Interviewer: The target is a GNAT family acetyltransferase from Erysipelothrix.

Target sequence: MELKTHKCIIRPFCREDFNYAKTWLKDSTVMQFIEPVMDDETIKGFLKTYCLIDNPPLFAIEDRESQEAIGHVIFHELETEDVGDDLKTYEMGWLLRQSAQKQGIGREVSEALIEYGFRTLALKRIVAYSIPHNTSAIHLLTDLGFTVKMQDHEMIEFELVYH

Starting minibinder sequence: MSSDEGLTLRERMLRRGLDLVDYFLRNGADEDDLNEFMNDHIDFNYGDADSYTEREKLEIFAYWMYKIFSFI

A model of the two together, with the target as the first chain:
Amino acid sequence: MELKTHKCIIRPFCREDFNYAKTWLKDSTVMQFIEPVMDDETIKGFLKTYCLIDNPPLFAIEDRESQEAIGHVIFHELETEDVGDDLKTYEMGWLLRQSAQKQGIGREVSEALIEYGFRTLALKRIVAYSIPHNTSAIHLLTDLGFTVKMQDHEMIEFELVYH
Amino acid sequence: MSSDEGLTLRERMLRRGLDLVDYFLRNGADEDDLNEFMNDHIDFNYGDADSYTEREKLEIFAYWMYKIFSFI
């Protein structure tokens, strides 16, 4: 998967991205809702095991101007057993390094994934998760048309259904 | 047998995390590399990985992985 947006390219990871992955995976502010943060050894394992494989469930976000990796997206199919029905469903998520936040990149990336998912992959539903304290993520997902499917004290499950 | 009905969100995250581990193994992740990554994660964040059963380590790791792969 390679998607071009106004400011970014969403693409498979490469080994050279390790140098930039530290800028968000080791950042306790960026990782505050996921915890714990990763050390260098954990980041190497993360890239080797999950990013640099066949059919990866996550992709690098490259800034088109700097050509640096500035974050990652998560975009992968959920199996029927996991979603409880036959609707073709993908999960969507993303993280950005601190210097890339609050510039409309999260929205831009999300819009590209939603359009690609519904138009190209013929998805029927996209799911996203956030914790209740991540008010900016909740506002973004709501603005994109997601609705709450389920929630508890620890997390909110959002869905966007294709019509 | 709806897998998501009657389960808490945490239980569903755990199941999806376990399914992701299986997905990675089916798509070219080396099992020894995954086990090393899992043990390193447990040691770094929870202490002595050898004090956990293999099932306990897998569940802790799968839940954390799902958080990494799912949350905005």

Designer: All structures and binding effects here are computed predictions, not measurements.

Interviewer: What happens when the binder takes Leu9 to His, Arg12 to Trp and Ile68 to Val?

Designer: Together they are predicted to be neutral, so the starting design remains the baseline. His9 gives up several of leucine's contacts but hydrogen bonds to target Glu154. Trp12 exchanges a salt bridge with target Glu157 for packing against Tyr129 and Met155, while Val68 keeps isoleucine's partners. Gains and losses may cancel.

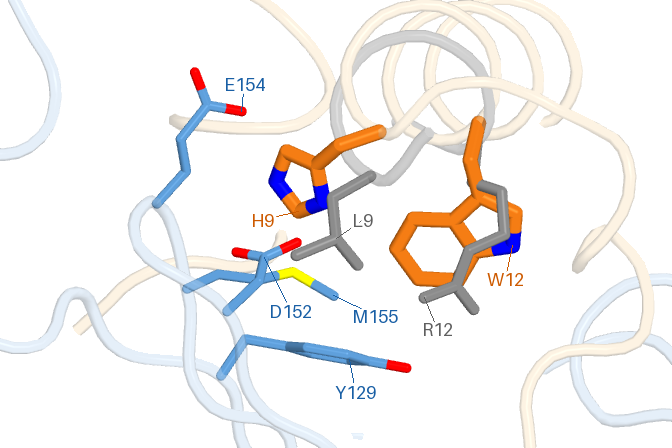
Leu9 to His and Arg12 to Trp, with the old binder overlaid on the new pose, old side chains gray, new ones orange, and target Tyr129, Asp152, Glu154 and Met155 blue. In every panel, a dashed line is a polar contact in that particular model; the discussion ignores those that don't recur across predictions.

Interviewer: And Ser3 to Asp, Asp33 to Glu and Asp40 to His?

Designer: The calculation shows no preference. Loop residue 3 lets go of target Glu81, and Glu33 preserves the salt bridge to target Lys48. Position 40, previously without a steady partner, now hydrogen bonds to target Asp39 and Thr42. Nothing is carried forward.

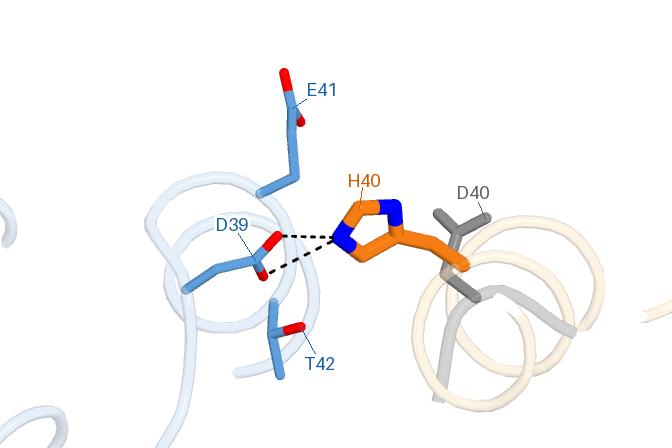
Asp40 to His beside target Asp39, Glu41 and Thr42.

Interviewer: What about Asp33 to Glu alone?

Designer: It is predicted to be neutral and is set aside. Either acid reaches target Lys48 from the binder's second helix, so extra length apparently adds little.

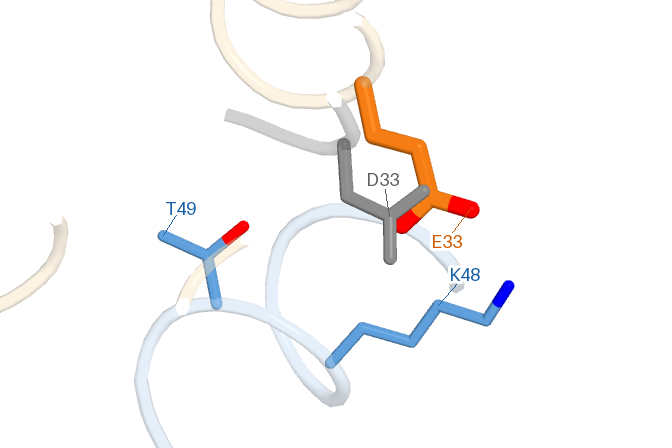
Asp33 to Glu with target Lys48 and Thr49.

Interviewer: How does Arg16 to Gln fare?

Designer: Affinity is expected to stay about the same, and arginine remains. Glutamine loses the salt bridge to target Glu157 and a hydrogen bond to the Asp82 backbone. It still rests against target Asp82 and hydrogen bonds to Tyr129, suggesting that the charge is dispensable.

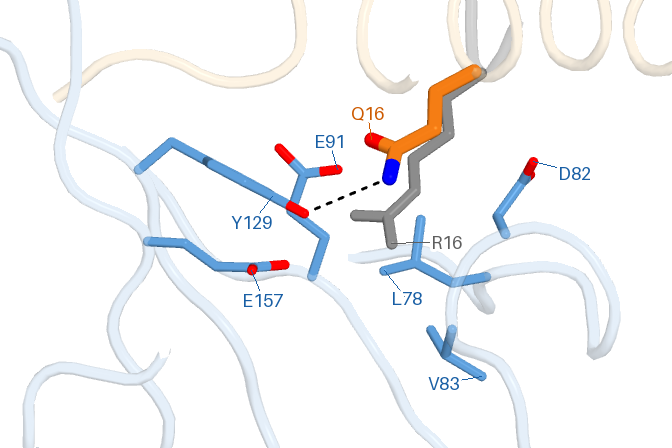
Arg16 to Gln among target Asp82, Tyr129 and Glu157.

Interviewer: And Phe69 to Ala, in the third helix?

Designer: This mutant is far superior by the score and becomes the baseline. Phenylalanine sits against target Phe46, Tyr50, Leu58 and Ile74; with alanine, the binder's backbone hydrogen bonds to target His76. Losing hydrophobic contact is usually costly, so the ring may crowd this site, with a methyl group letting the helix settle better.

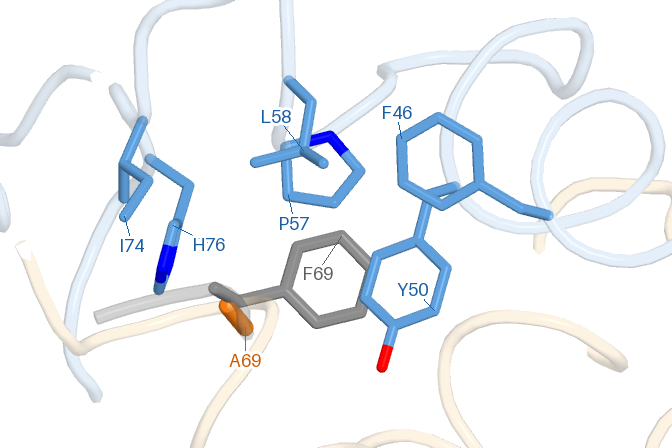
Phe69 to Ala amid target Phe46, Tyr50, Leu58, Ile74 and His76.

Interviewer: What does Phe24 to Val do?

Designer: It is expected to enhance affinity, and joins Ala69 in the baseline. From the first helix, valine still meets target Tyr50, Ile53 and Pro57, though no longer Thr49. A compact hydrophobic group plausibly fits this patch more comfortably than a ring.

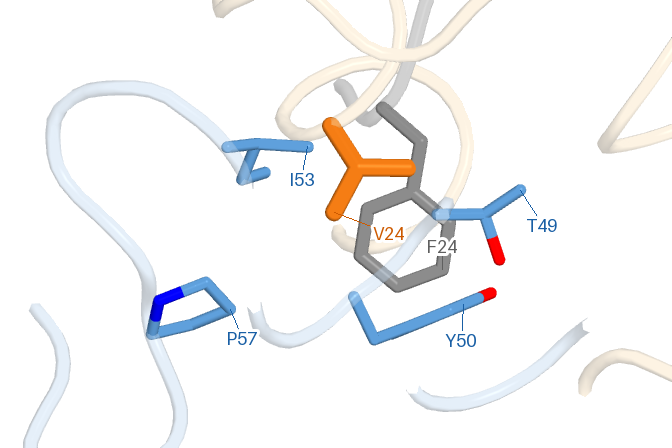
Phe24 to Val against target Thr49, Tyr50, Ile53 and Pro57.

Interviewer: How about Arg16 to Gly, Tyr66 to Arg and Ile68 to Arg?

Designer: The combination is predicted to be deleterious and is dropped. Gly16 loses most of arginine's contact with target Leu78 and Asp82, and glycine tends to destabilize helices. Arg66 gains salt bridges to target Asp82 and Glu91 but lacks the ring's packing. Arg68 leaves the target's nonpolar Met31, Ile34 and Met38 for Glu35. Lost packing is a likely cause, though no single replacement can be blamed.

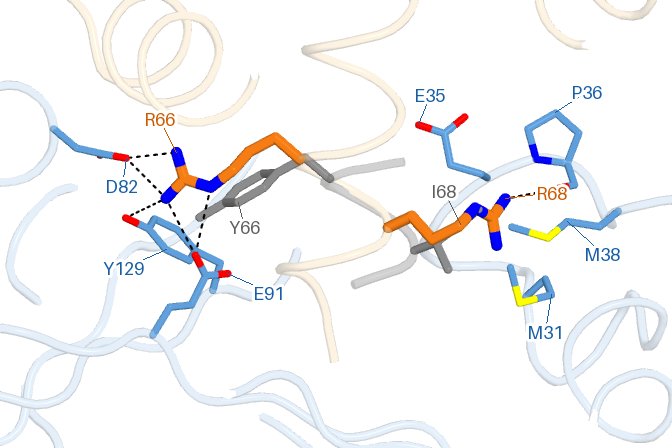
Ile68 to Arg and Tyr66 to Arg with target Met31, Glu35, Met38, Asp82 and Glu91.

Interviewer: And Leu7 to Val?

Designer: It is level with the baseline by the score and is not kept. Either side chain at this loop position only grazes target Met150.

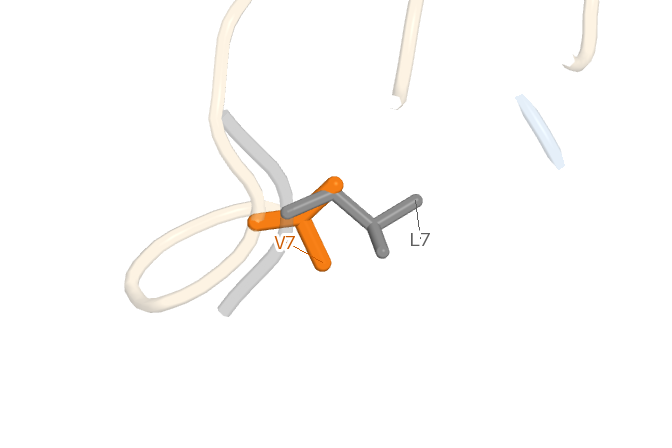
Leu7 to Val, with no target residue near enough to draw.

Interviewer: What comes of Leu20 to Phe?

Designer: It is expected to reduce affinity, so leucine stays. Both contact target Tyr50, Pro57 and His76, but in the mutant, binder Val24 loses its contact with Pro57. The ring may be too bulky for this shared patch.

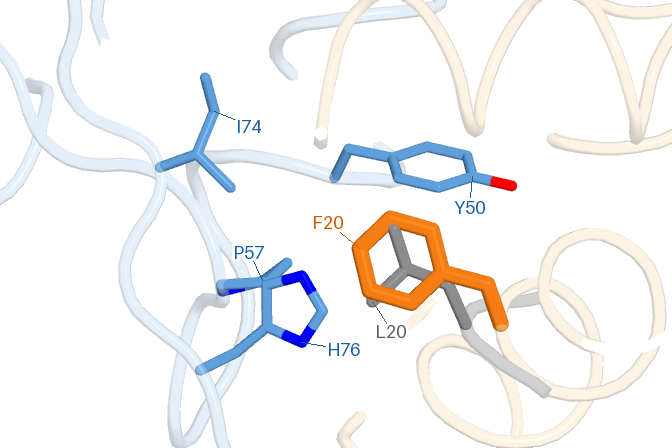
Leu20 to Phe beside target Tyr50, Pro57, Ile74 and His76.

Interviewer: How does Asp33 to Glu do on this baseline?

Designer: Again the calculation is indifferent, and aspartate stays. Both acids pair with target Lys48.

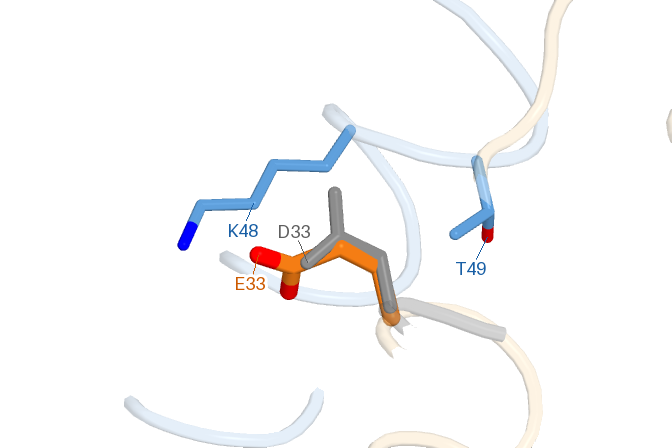
Asp33 to Glu near target Lys48 and Thr49.

Interviewer: And Leu9 to Val?

Designer: It is predicted to be neutral, leaving the baseline unchanged. Valine retains target Met150, Gln151 and Met155 and trades Glu157 for Tyr129, apparently an even exchange.

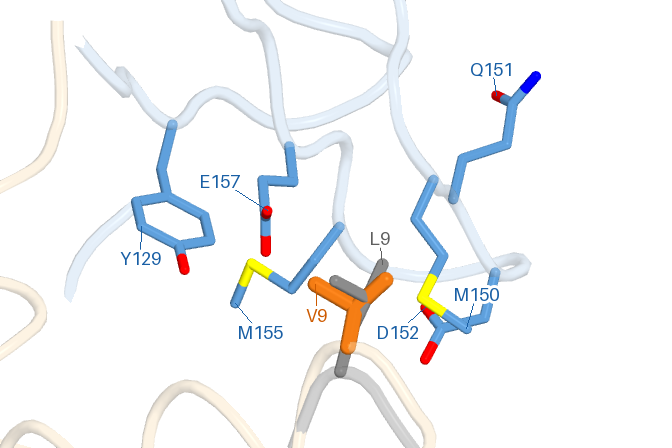
Leu9 to Val with target Tyr129, Met150, Gln151 and Met155.

Interviewer: What about Asp40 to His, Phe44 to Leu and Trp64 to Asp?

Designer: The calculation favors this mutant, and all three enter the baseline. Where Asp40 only brushes target Glu41 and Thr42, histidine lies against both and hydrogen bonds to Asp39. Leu44 extends phenylalanine's contact with target Asp39 to Val37 and Met38. Asp64 still touches target Pro36 but loses tryptophan's hydrogen bond there and its contact with Met38.

Removing an acid near the target's acids, or trimming bulky rings, might help. Credit cannot be divided, however, and His40 also appears in an earlier neutral mutant.

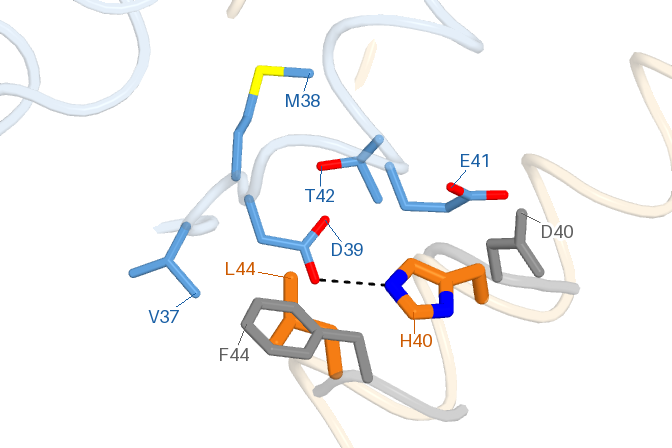
Phe44 to Leu and Asp40 to His along target Val37, Met38, Asp39, Glu41 and Thr42.

Interviewer: And Asp33 to Tyr?

Designer: It is neither superior nor inferior by the score, and is not adopted. Aspartate now only skims target Lys48 and Thr49, whereas tyrosine leans on Gly45 and Lys48. The contacts don't explain why that brings no gain.

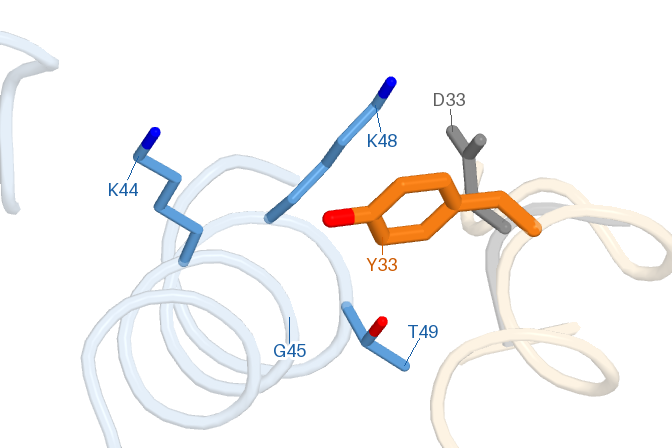
Asp33 to Tyr beside target Gly45, Lys48 and Thr49.

Interviewer: How do Leu9 to Ile, Asp19 to His and Tyr66 to Gln fare?

Designer: Little change in affinity is expected, so the baseline holds. Ile9 keeps most of leucine's partners. His19 replaces a like-charge approach to target Asp82 with a hydrogen bond. Gln66 still hydrogen bonds to target Glu91 but loses the ring's packing against Glu91 and Tyr129. These effects may offset one another.

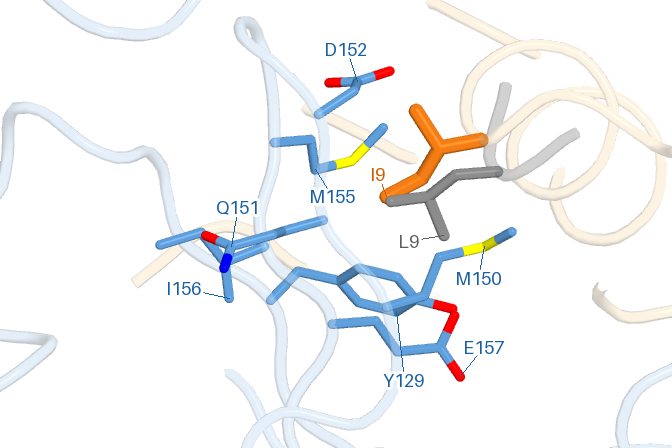
Leu9 to Ile against target Met150, Asp152, Met155 and Glu157.

Interviewer: What does Asp19 to Asn do?

Designer: It is predicted to be neutral and is left out. The amide removes a negative charge near target Asp82 and hydrogen bonds to Glu79 and Asp82. Perhaps these bonds merely replace ones to water.

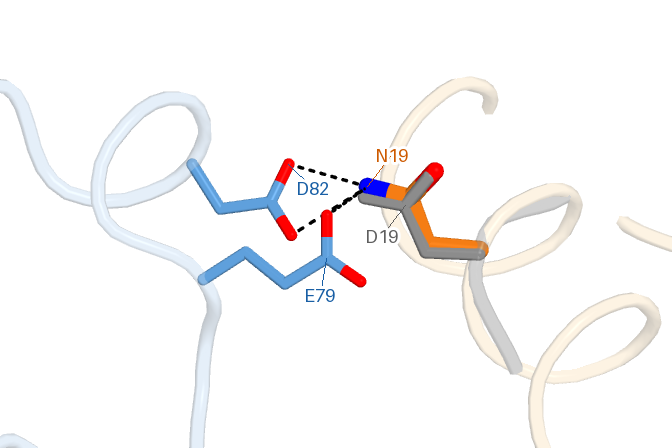
Asp19 to Asn with target Glu79 and Asp82.

Interviewer: And Leu9 to Pro?

Designer: The calculation neither favors nor disfavors it, so leucine remains. Proline keeps target Met150, Asp152 and Met155 while losing Gln151 and Glu157. Its place near the start of the first helix may explain why it is tolerated.

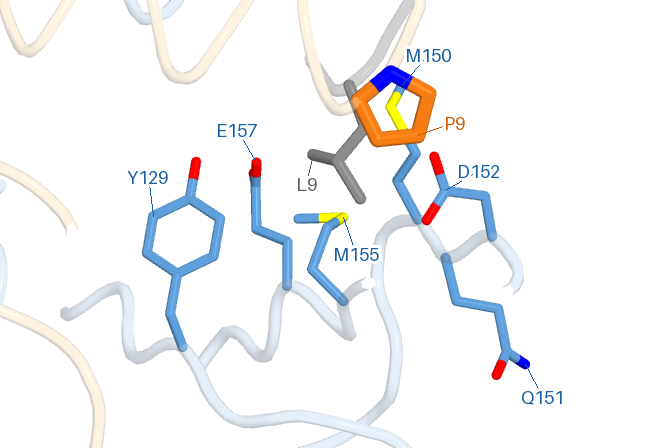
Leu9 to Pro near target Met150, Asp152 and Met155.

Interviewer: Which design is best overall?

Designer: The one combining Phe24 to Val, Asp40 to His, Phe44 to Leu, Trp64 to Asp and Phe69 to Ala. It is far superior to the start by the score, with a confidently predicted interface.

Final sequence: MSSDEGLTLRERMLRRGLDLVDYVLRNGADEDDLNEFMNHHIDLNYGDADSYTEREKLEIFAYDMYKIASFI

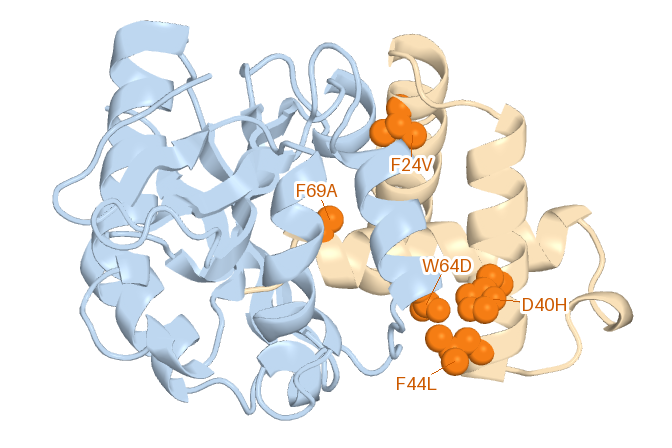
The final complex, with the target pale blue, the binder pale orange and side chains differing from the start as orange spheres.

Interviewer: What does this target want from a binder?

Designer: The predictions favor modestly sized nonpolar side chains around target Tyr50, Pro57 and Leu58: above all alanine at binder position 69, along with valine at 24 and leucine at 20. They also favor binder His40, Leu44 and Asp64 as a set, facing target Pro36 through Thr42.

Other modelled contacts come from binder Phe37 against target Phe46, Phe71 against Tyr129, and Ile72 against Trp94, though no mutant tests these. Binder positions 9, 19 and 33 tolerate variety without gain.

The calculation disfavors phenylalanine at 20, 24 and 69, and the combination of glycine at 16 with arginines at 66 and 68. The safer predicted choices there are a long polar side chain at 16, an uncharged hydrogen-bonding one at 66 and a branched hydrophobic one at 68.